User: Here is a nanobody design against a CdiI immunity protein domain-containing protein from Streptomyces.

Target: MHFGVVVAILYCVQFSRELGESEVERIARMMLEQPFYDLTTEEEYASITAALAEDSWDRDLSWQPHDESSVRDFLRRLLERLDELRPWREPPFRALGLDR

Starting binder: EVQLQASGGGLVQAGGSLRLSCAASGRTDSLFIGAWFRQAPGKEREFVTAIILFSKQTSYTDSVKGRFTISRDNAKNTVYLEMNSLKPEDTAVYYCATSTTPDPEGISNPELYNYWGQGTQVTVSS

Structure prediction before any mutation:
């Protein structure tokens, strides 16, 4: 589990006015094509799931404008979108680079 | 709490190479930026380079571009600084630092960084 996945997602959407469907799609595609922290997509998915299971986040997220309620809703929709895009690519396809 | 341990410094002749390591331990699951700063005697601590840990995106101060390379190994929670074509003006104590607060416009500001290593001496003789 790696809360840094949530931080990376927030960094990527910090300038978006709303966390809408276009941002869900963009981030989902980004996670499939260029995994954060060299994690697998399954590890990223598990990290988001674990973050959502925490009752409150004890990290400083004040550097970005979206409130925690909006972020949690965005992460749930992101997981739903990732599920719609299954099956995901597995190693070694990431190492070979022809399939994203 | 995060602890940083910098290592790999030493004495080298101009034109030589060194590789510095910075290992992080403790609560490492929210680290965002790994960076190197340096401080020569009587001078202010200055930014050298940083890497955004999730993406490998890097930034370098102009005087080291093309000679220094920052990299990271997230599995080992370690950031590296490979220094080539070293010059006497690179002589300094090199400090690694990390931040849990992503601020790409503040990446060169030492106040962004929550945690600091003790430093490792690099001495480049002519």

How does it sit?

Expert: None of these binders has been made or assayed, so every structure and outcome is a prediction. Numbering runs sequentially along each chain, without an antibody scheme.

The binder covers a helical patch and its neighboring loops. In CDR2, Phe54 rests against target Ala8, Tyr11, Cys12, Phe36 and Tyr37, and forms a backbone hydrogen bond with Tyr37. Binder Leu31, Leu53 and Asn74 also meet Tyr37. Binder Phe32 and Pro102 lie against target Val7 and Tyr11, while Thr101 and Pro102 touch target Trp63. Salt bridges join binder Arg27, Asp29 and Arg72 to target Asp58, Arg59 and Asp38, respectively.

User: What does p.Phe54Leu do to the binder?

Expert: The mutant is far less likely to bind, by the model. Phe54 spans the target's helix and its Phe36–Tyr37 loop, and with leucine there is no reliable docking. A smaller, branched side chain probably cannot replace the broad ring among those aromatic neighbors.

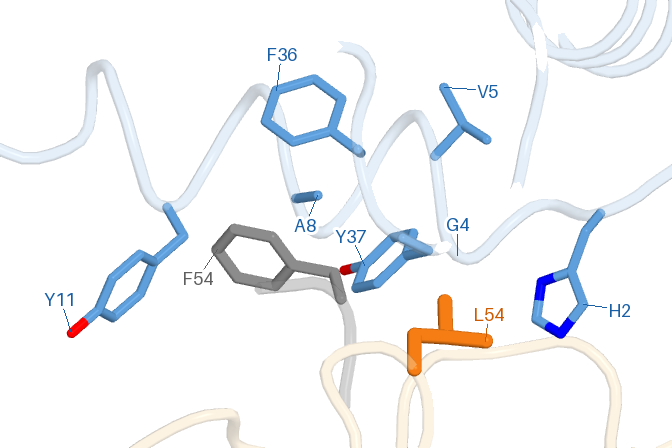
The p.Phe54Leu site near target Ala8, Tyr11, Phe36 and Tyr37, with the old side chain gray, the new one orange and target residues blue. The close-ups each come from a single predicted structure, whose polar contacts are dashed; some don't hold up in repeat predictions, and the text doesn't count them.

User: And p.Leu53Arg/p.Thr101Gln?

Expert: It comes out behind in the prediction. Leu53 lies against target Tyr37 and Thr101 against target Trp63, but the mutant's placement is uncertain. Longer polar side chains may suit these aromatic surfaces poorly, though the effects of the two edits cannot be separated.

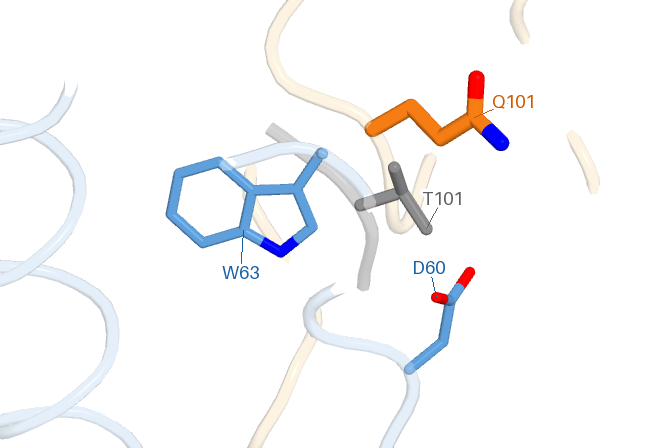
The p.Thr101Gln site with target Asp60 and Trp63.

User: How about p.Arg27Tyr/p.Leu31Gln in CDR1?

Expert: This pair is expected to hurt. Tyr27 finds no lasting partner, giving up arginine's salt bridge to target Asp58. Gln31 only grazes target Tyr37, where Leu31 makes a backbone hydrogen bond. Other contacts go too, including the bridge from binder Arg72 to target Asp38, which suggests a wider shift.

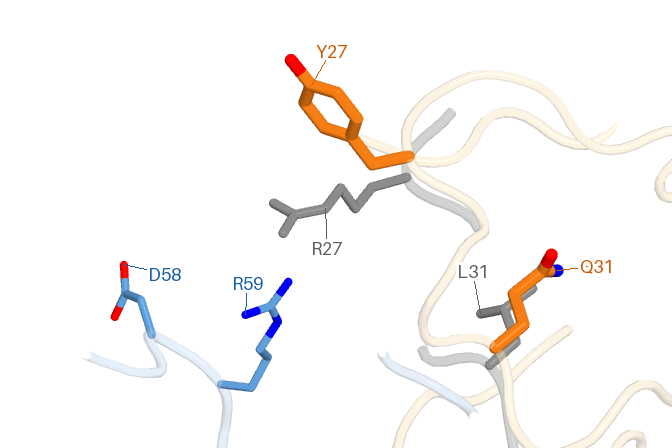
The p.Arg27Tyr/p.Leu31Gln edits with target Asp58 and Arg59.

User: What happens with p.Asp29Glu/p.Leu53Gly?

Expert: The modelled interface deteriorates sharply, leaving no dependable pose. Asp29 pairs with target Arg59 and has backbone hydrogen bonds involving target His2 and Gly4. Glutamate keeps the charge but moves it outward, while glycine removes the side chain beside target Tyr37. Either could be responsible.

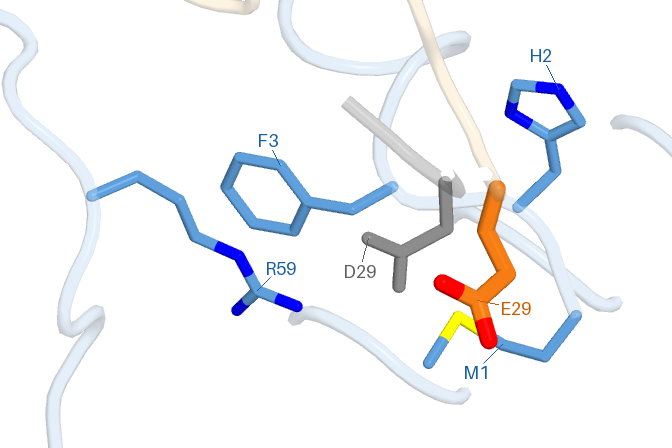
The p.Asp29Glu edit, overlaid on the parent sequence's pose, with target Met1, His2, Phe3 and Arg59.

User: What about p.Phe32Ile/p.Thr101Tyr?

Expert: It comes out far ahead in the prediction and becomes the parent sequence. Ile32 keeps phenylalanine's contacts with target Val7 and Tyr11 and adds Trp63. Tyr101 stays against Trp63 and gains a hydrogen bond to target Asp60, plausibly because its ring carries a hydroxyl farther than threonine can. Binder Asp29 trades its bond to target His2 for contact with Phe3, and binder Leu31 and Leu53 loosen from target Tyr37. The credit belongs to the pair.

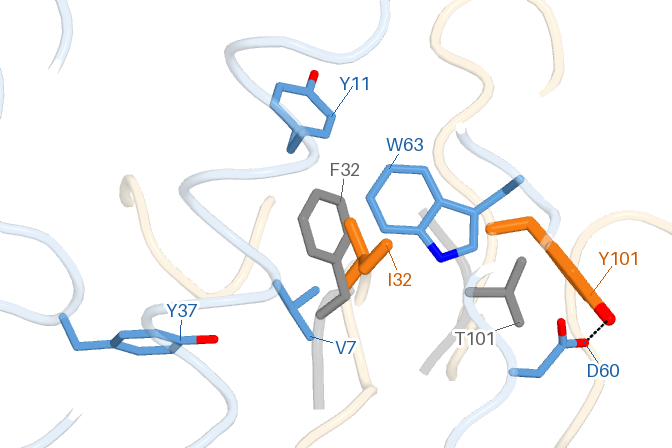
The p.Phe32Ile/p.Thr101Tyr edits among target Val7, Tyr11, Tyr37, Asp60 and Trp63.

User: On that parent sequence, what does p.Gln57Glu/p.Thr100Leu do?

Expert: The prediction is essentially unchanged, so the parent sequence stays. Position 57 has no persistent target contact with either residue, and position 100 only brushes target Trp63 before and after. The salt bridge from binder Arg27 to target Asp58 disappears without evident cost.

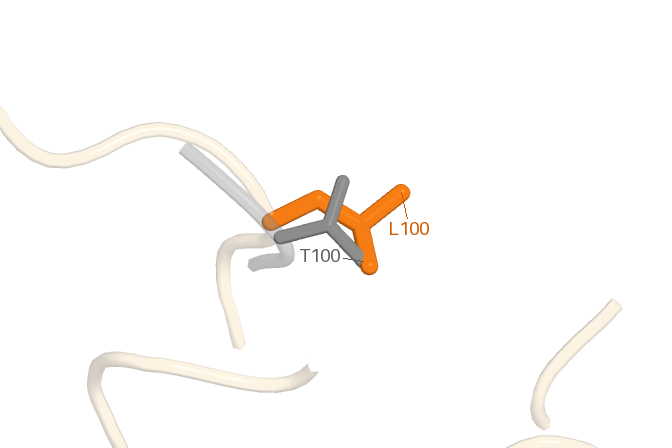
A close-up of p.Thr100Leu, with no target residue near enough to draw.

User: And p.Leu31Asn/p.Leu53Phe?

Expert: By the model, this mutant is much less likely to bind. Both leucines skim target Tyr37. Asn31 loses that touch, whereas Phe53 settles against the ring. Meanwhile binder Ile32 leaves target Trp63, and framework Arg72 and Asn74 lose target Asp38 and Tyr37. The local gain may come at the price of a poorer fit overall.

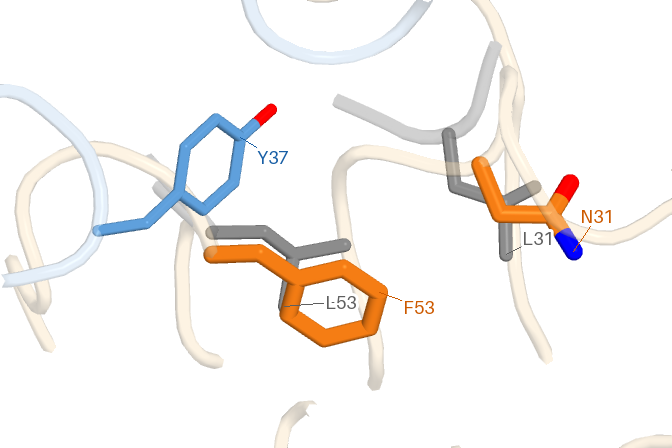
The p.Leu31Asn/p.Leu53Phe edits with target Tyr37.

User: What does p.Ser55Met bring?

Expert: The modelled interface improves, and the edit joins the parent sequence. Ser55 has no regular partner, but methionine reaches lightly to target Tyr11, Cys12 and Phe36. Its flexible, nonpolar chain probably covers a little more of the hydrophobic patch beside binder Phe54.

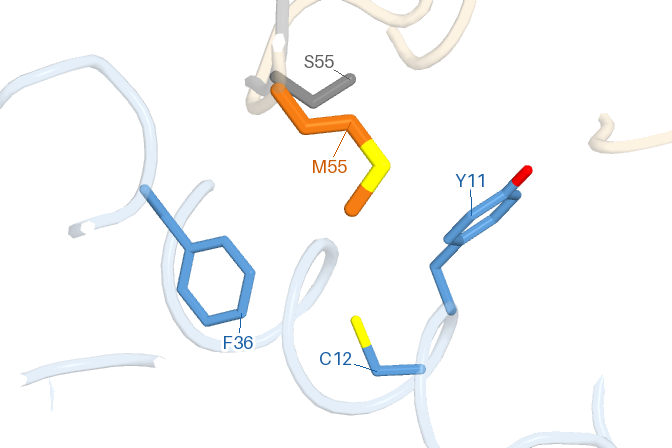
The p.Ser55Met edit with target Tyr11, Cys12 and Phe36.

User: How does p.Leu53Arg fare alone?

Expert: It is expected to hurt badly. Leucine and arginine both make only glancing contact with target Tyr37, so the contacts do not explain the drop. Leu53 might help shape the loop that presents Phe54.

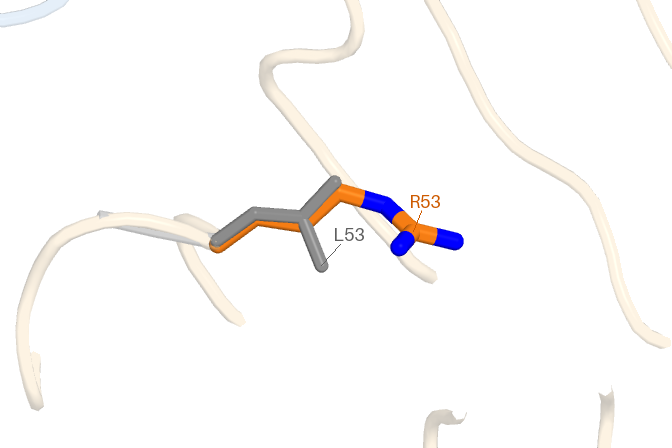
A close-up of p.Leu53Arg, with no target residue within drawing range.

User: What about p.Met55Pro/p.Tyr101Thr?

Expert: The mutant falls far behind in the prediction, with no trustworthy placement. Threonine removes the tyrosine that bonds to target Asp60 and leans on Trp63. Proline replaces methionine's light reach toward target Tyr11, Cys12 and Phe36, and restricts the CDR2 backbone. Both losses could contribute.

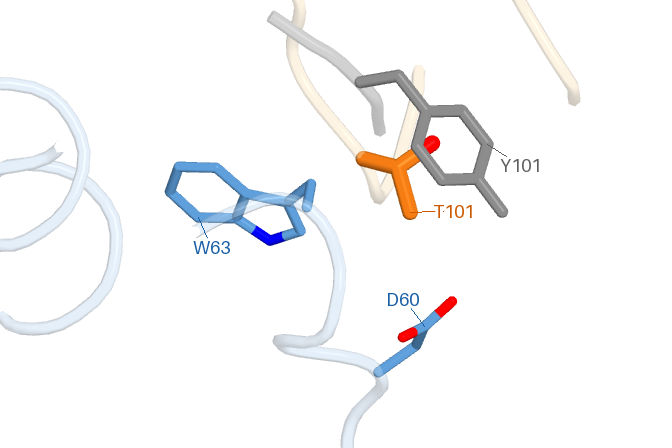
The p.Tyr101Thr site with target Asp60 and Trp63.

User: And p.Asp29Asn/p.Phe54Met?

Expert: Binding becomes far less likely, by the model, and the mutant finds no settled position. Asparagine lacks the charge that pairs with target Arg59. Methionine remains hydrophobic but lacks the flat ring that meets target Ala8, Tyr11, Phe36 and Tyr37. Neither edit can be blamed alone.

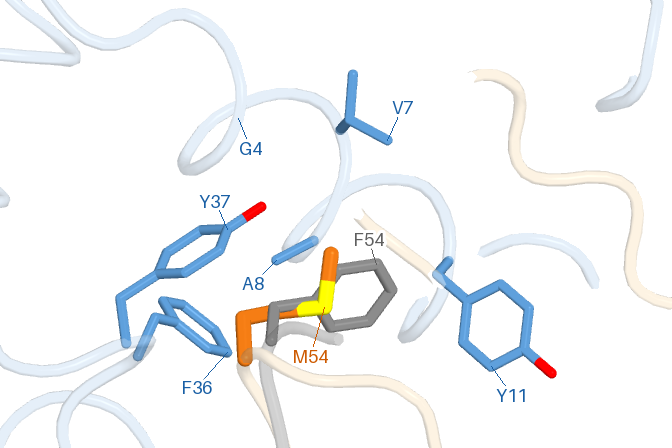
The p.Phe54Met site with target Gly4, Val7, Ala8, Tyr11, Phe36 and Tyr37.

User: What is the result of p.Arg27His/p.Phe54Leu?

Expert: The modelled interface deteriorates severely, and the docking is again unreliable. Histidine is shorter than Arg27, which hydrogen-bonds to the backbone of target Asp58. Leucine at 54 was already damaging in the starting design, so it may suffice to explain this result.

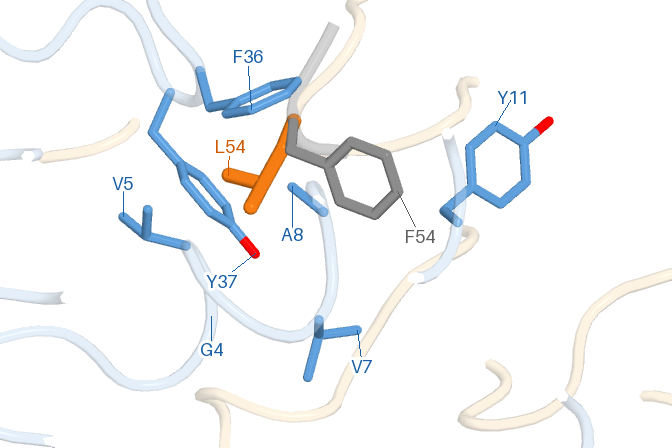
The p.Phe54Leu edit, overlaid on the parent sequence's pose, with target Gly4, Val7, Ala8, Tyr11, Phe36 and Tyr37.

User: How about p.Ile33Tyr/p.Ile107Arg?

Expert: Together they are expected to help, and both are carried forward. Neither isoleucine holds a target contact. Tyr33 now rests against target Tyr11, and Arg107 just reaches the same residue. Binder Asn74 also gains a hydrogen bond to the backbone of target Tyr37. Fuller enclosure of Tyr11 is a plausible reason, though neither edit is isolated.

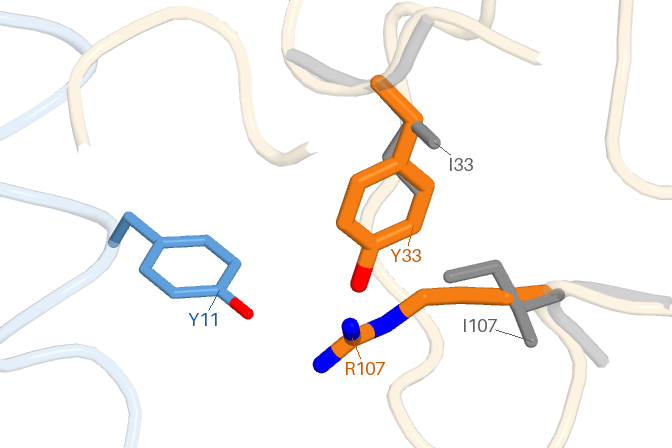
The p.Ile33Tyr/p.Ile107Arg edits with target Tyr11.

User: What does p.Pro102His/p.Pro104Ile do in CDR3?

Expert: It comes out behind the parent sequence in the prediction. His102 keeps proline's contacts with target Tyr11 and Trp63 and adds a hydrogen bond to Gln14. Ile104 reaches target Phe15, where Pro104 now has no stable contact. However, binder Ile32 loses target Tyr11 and binder Tyr101 loses target Trp63. The new contacts at the edge apparently do not repay these central losses.

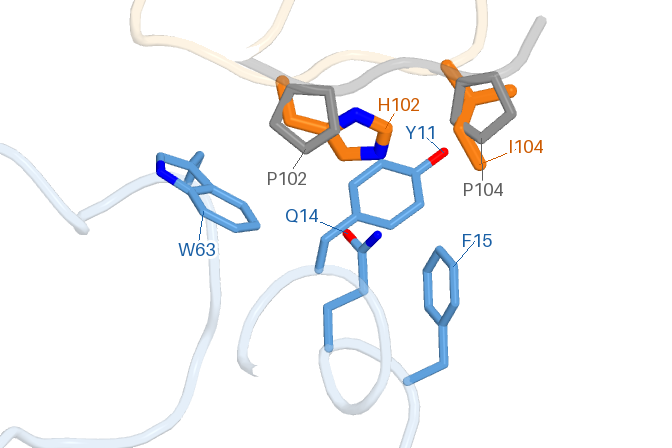
The p.Pro102His/p.Pro104Ile edits with target Tyr11, Gln14, Phe15 and Trp63.

User: And p.Pro102Leu by itself?

Expert: The model makes this mutant less likely to bind. Leucine keeps neither of proline's contacts, with target Tyr11 and Trp63. Binder Tyr101 picks up target Tyr11 and Gln14 but loses its hydrogen bond to Asp60. Since both replacements at 102 disturb Tyr101, the rigid proline probably helps position its neighbor.

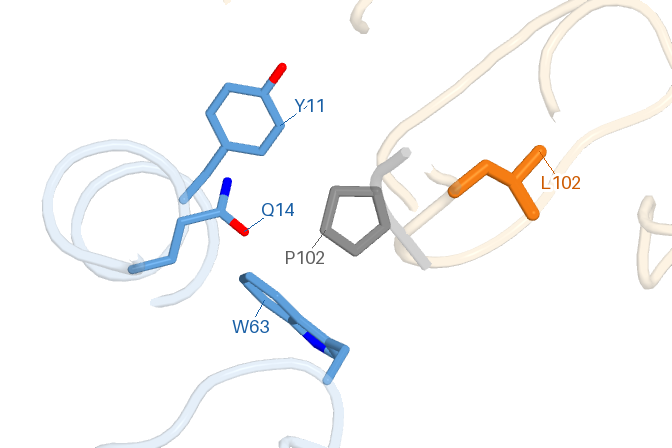
The p.Pro102Leu edit with target Tyr11, Gln14 and Trp63.

User: How does p.Phe54Leu behave in the current parent sequence?

Expert: It lands far behind in the prediction. Leucine keeps target Ala8 and Tyr37, including the backbone bond, but exchanges Tyr11 and Phe36 for Gly4 and Val7. Binder Ile32 loses target Tyr11, and binder Asn74 loses its bond to the Tyr37 backbone. This suggests that reaching Tyr11 and Phe36 together takes the larger ring.

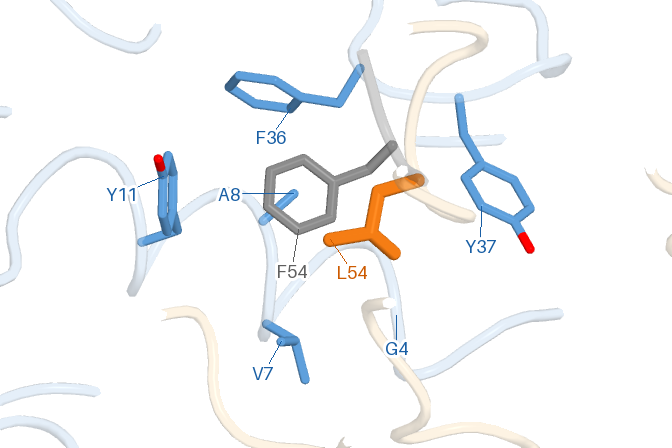
The p.Phe54Leu edit with target Gly4, Val7, Ala8, Tyr11, Phe36 and Tyr37.

User: What about p.Leu53Ile/p.Phe54Val?

Expert: The modelled interface deteriorates greatly. Ile53 skims target Tyr37, as leucine does. Val54 retains target Ala8, Tyr11 and Tyr37 but loses Phe36 and the backbone bond to Tyr37, and binder Asn74 loses its bond there too. Binder Met55 presses closer to target Tyr11, Cys12 and Phe36, apparently without making up for the missing ring.

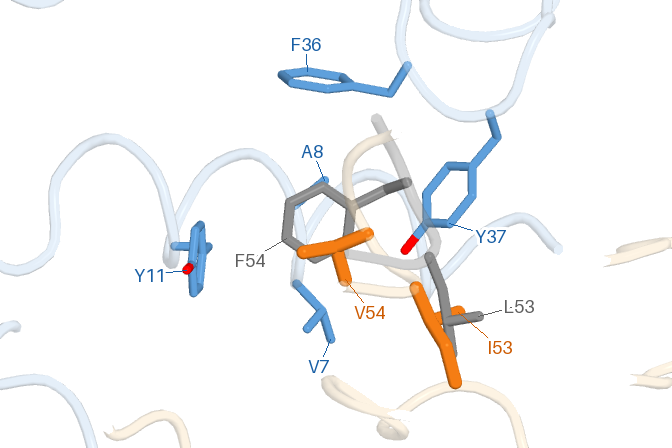
The p.Leu53Ile/p.Phe54Val edits with target Val7, Ala8, Tyr11, Phe36 and Tyr37.

User: Which design is best overall?

Expert: The one carrying p.Phe32Ile/p.Ile33Tyr/p.Ser55Met/p.Thr101Tyr/p.Ile107Arg. It comes out far ahead of the start in the prediction, with a confidently modelled interface.

Its sequence: EVQLQASGGGLVQAGGSLRLSCAASGRTDSLIYGAWFRQAPGKEREFVTAIILFMKQTSYTDSVKGRFTISRDNAKNTVYLEMNSLKPEDTAVYYCATSTYPDPEGRSNPELYNYWGQGTQVTVSS

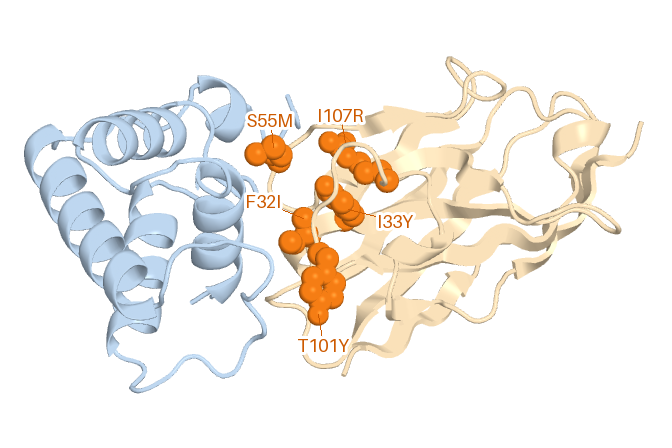
The whole final complex, with the target pale blue, the binder pale orange and side chains that differ from the start as orange spheres.

User: So what does this target want from a binder?

Expert: The predictions favor nonpolar and aromatic cover around target Tyr11, Phe36, Tyr37 and Trp63. Phenylalanine at binder position 54 is the clearest preference, since every mutant replacing it falls far behind. Ile32, Tyr33, Ile52 and Pro102 surround target Tyr11, and a flexible methionine at 55 is expected to help nearby. Position 101 appears to suit a tyrosine, which can lie on target Trp63 while bonding to Asp60. The support for Ile32 with Tyr101, and for Tyr33 with Arg107, comes only from paired edits.

Around the rim, the favored design pairs binder Asp29 with target Arg59, and binder Lys56 and Arg72 with target Asp38. Binder Arg27 and Asn74 bond to the target backbone at Asp58 and Tyr37.

The predictions argue against smaller or non-aromatic residues at 54, against replacing Pro102, and against arginine at 53, where no mutant outdoes leucine despite its faint contact. They also disfavor gaining peripheral contacts at the expense of those with target Tyr11, Asp60 and Trp63.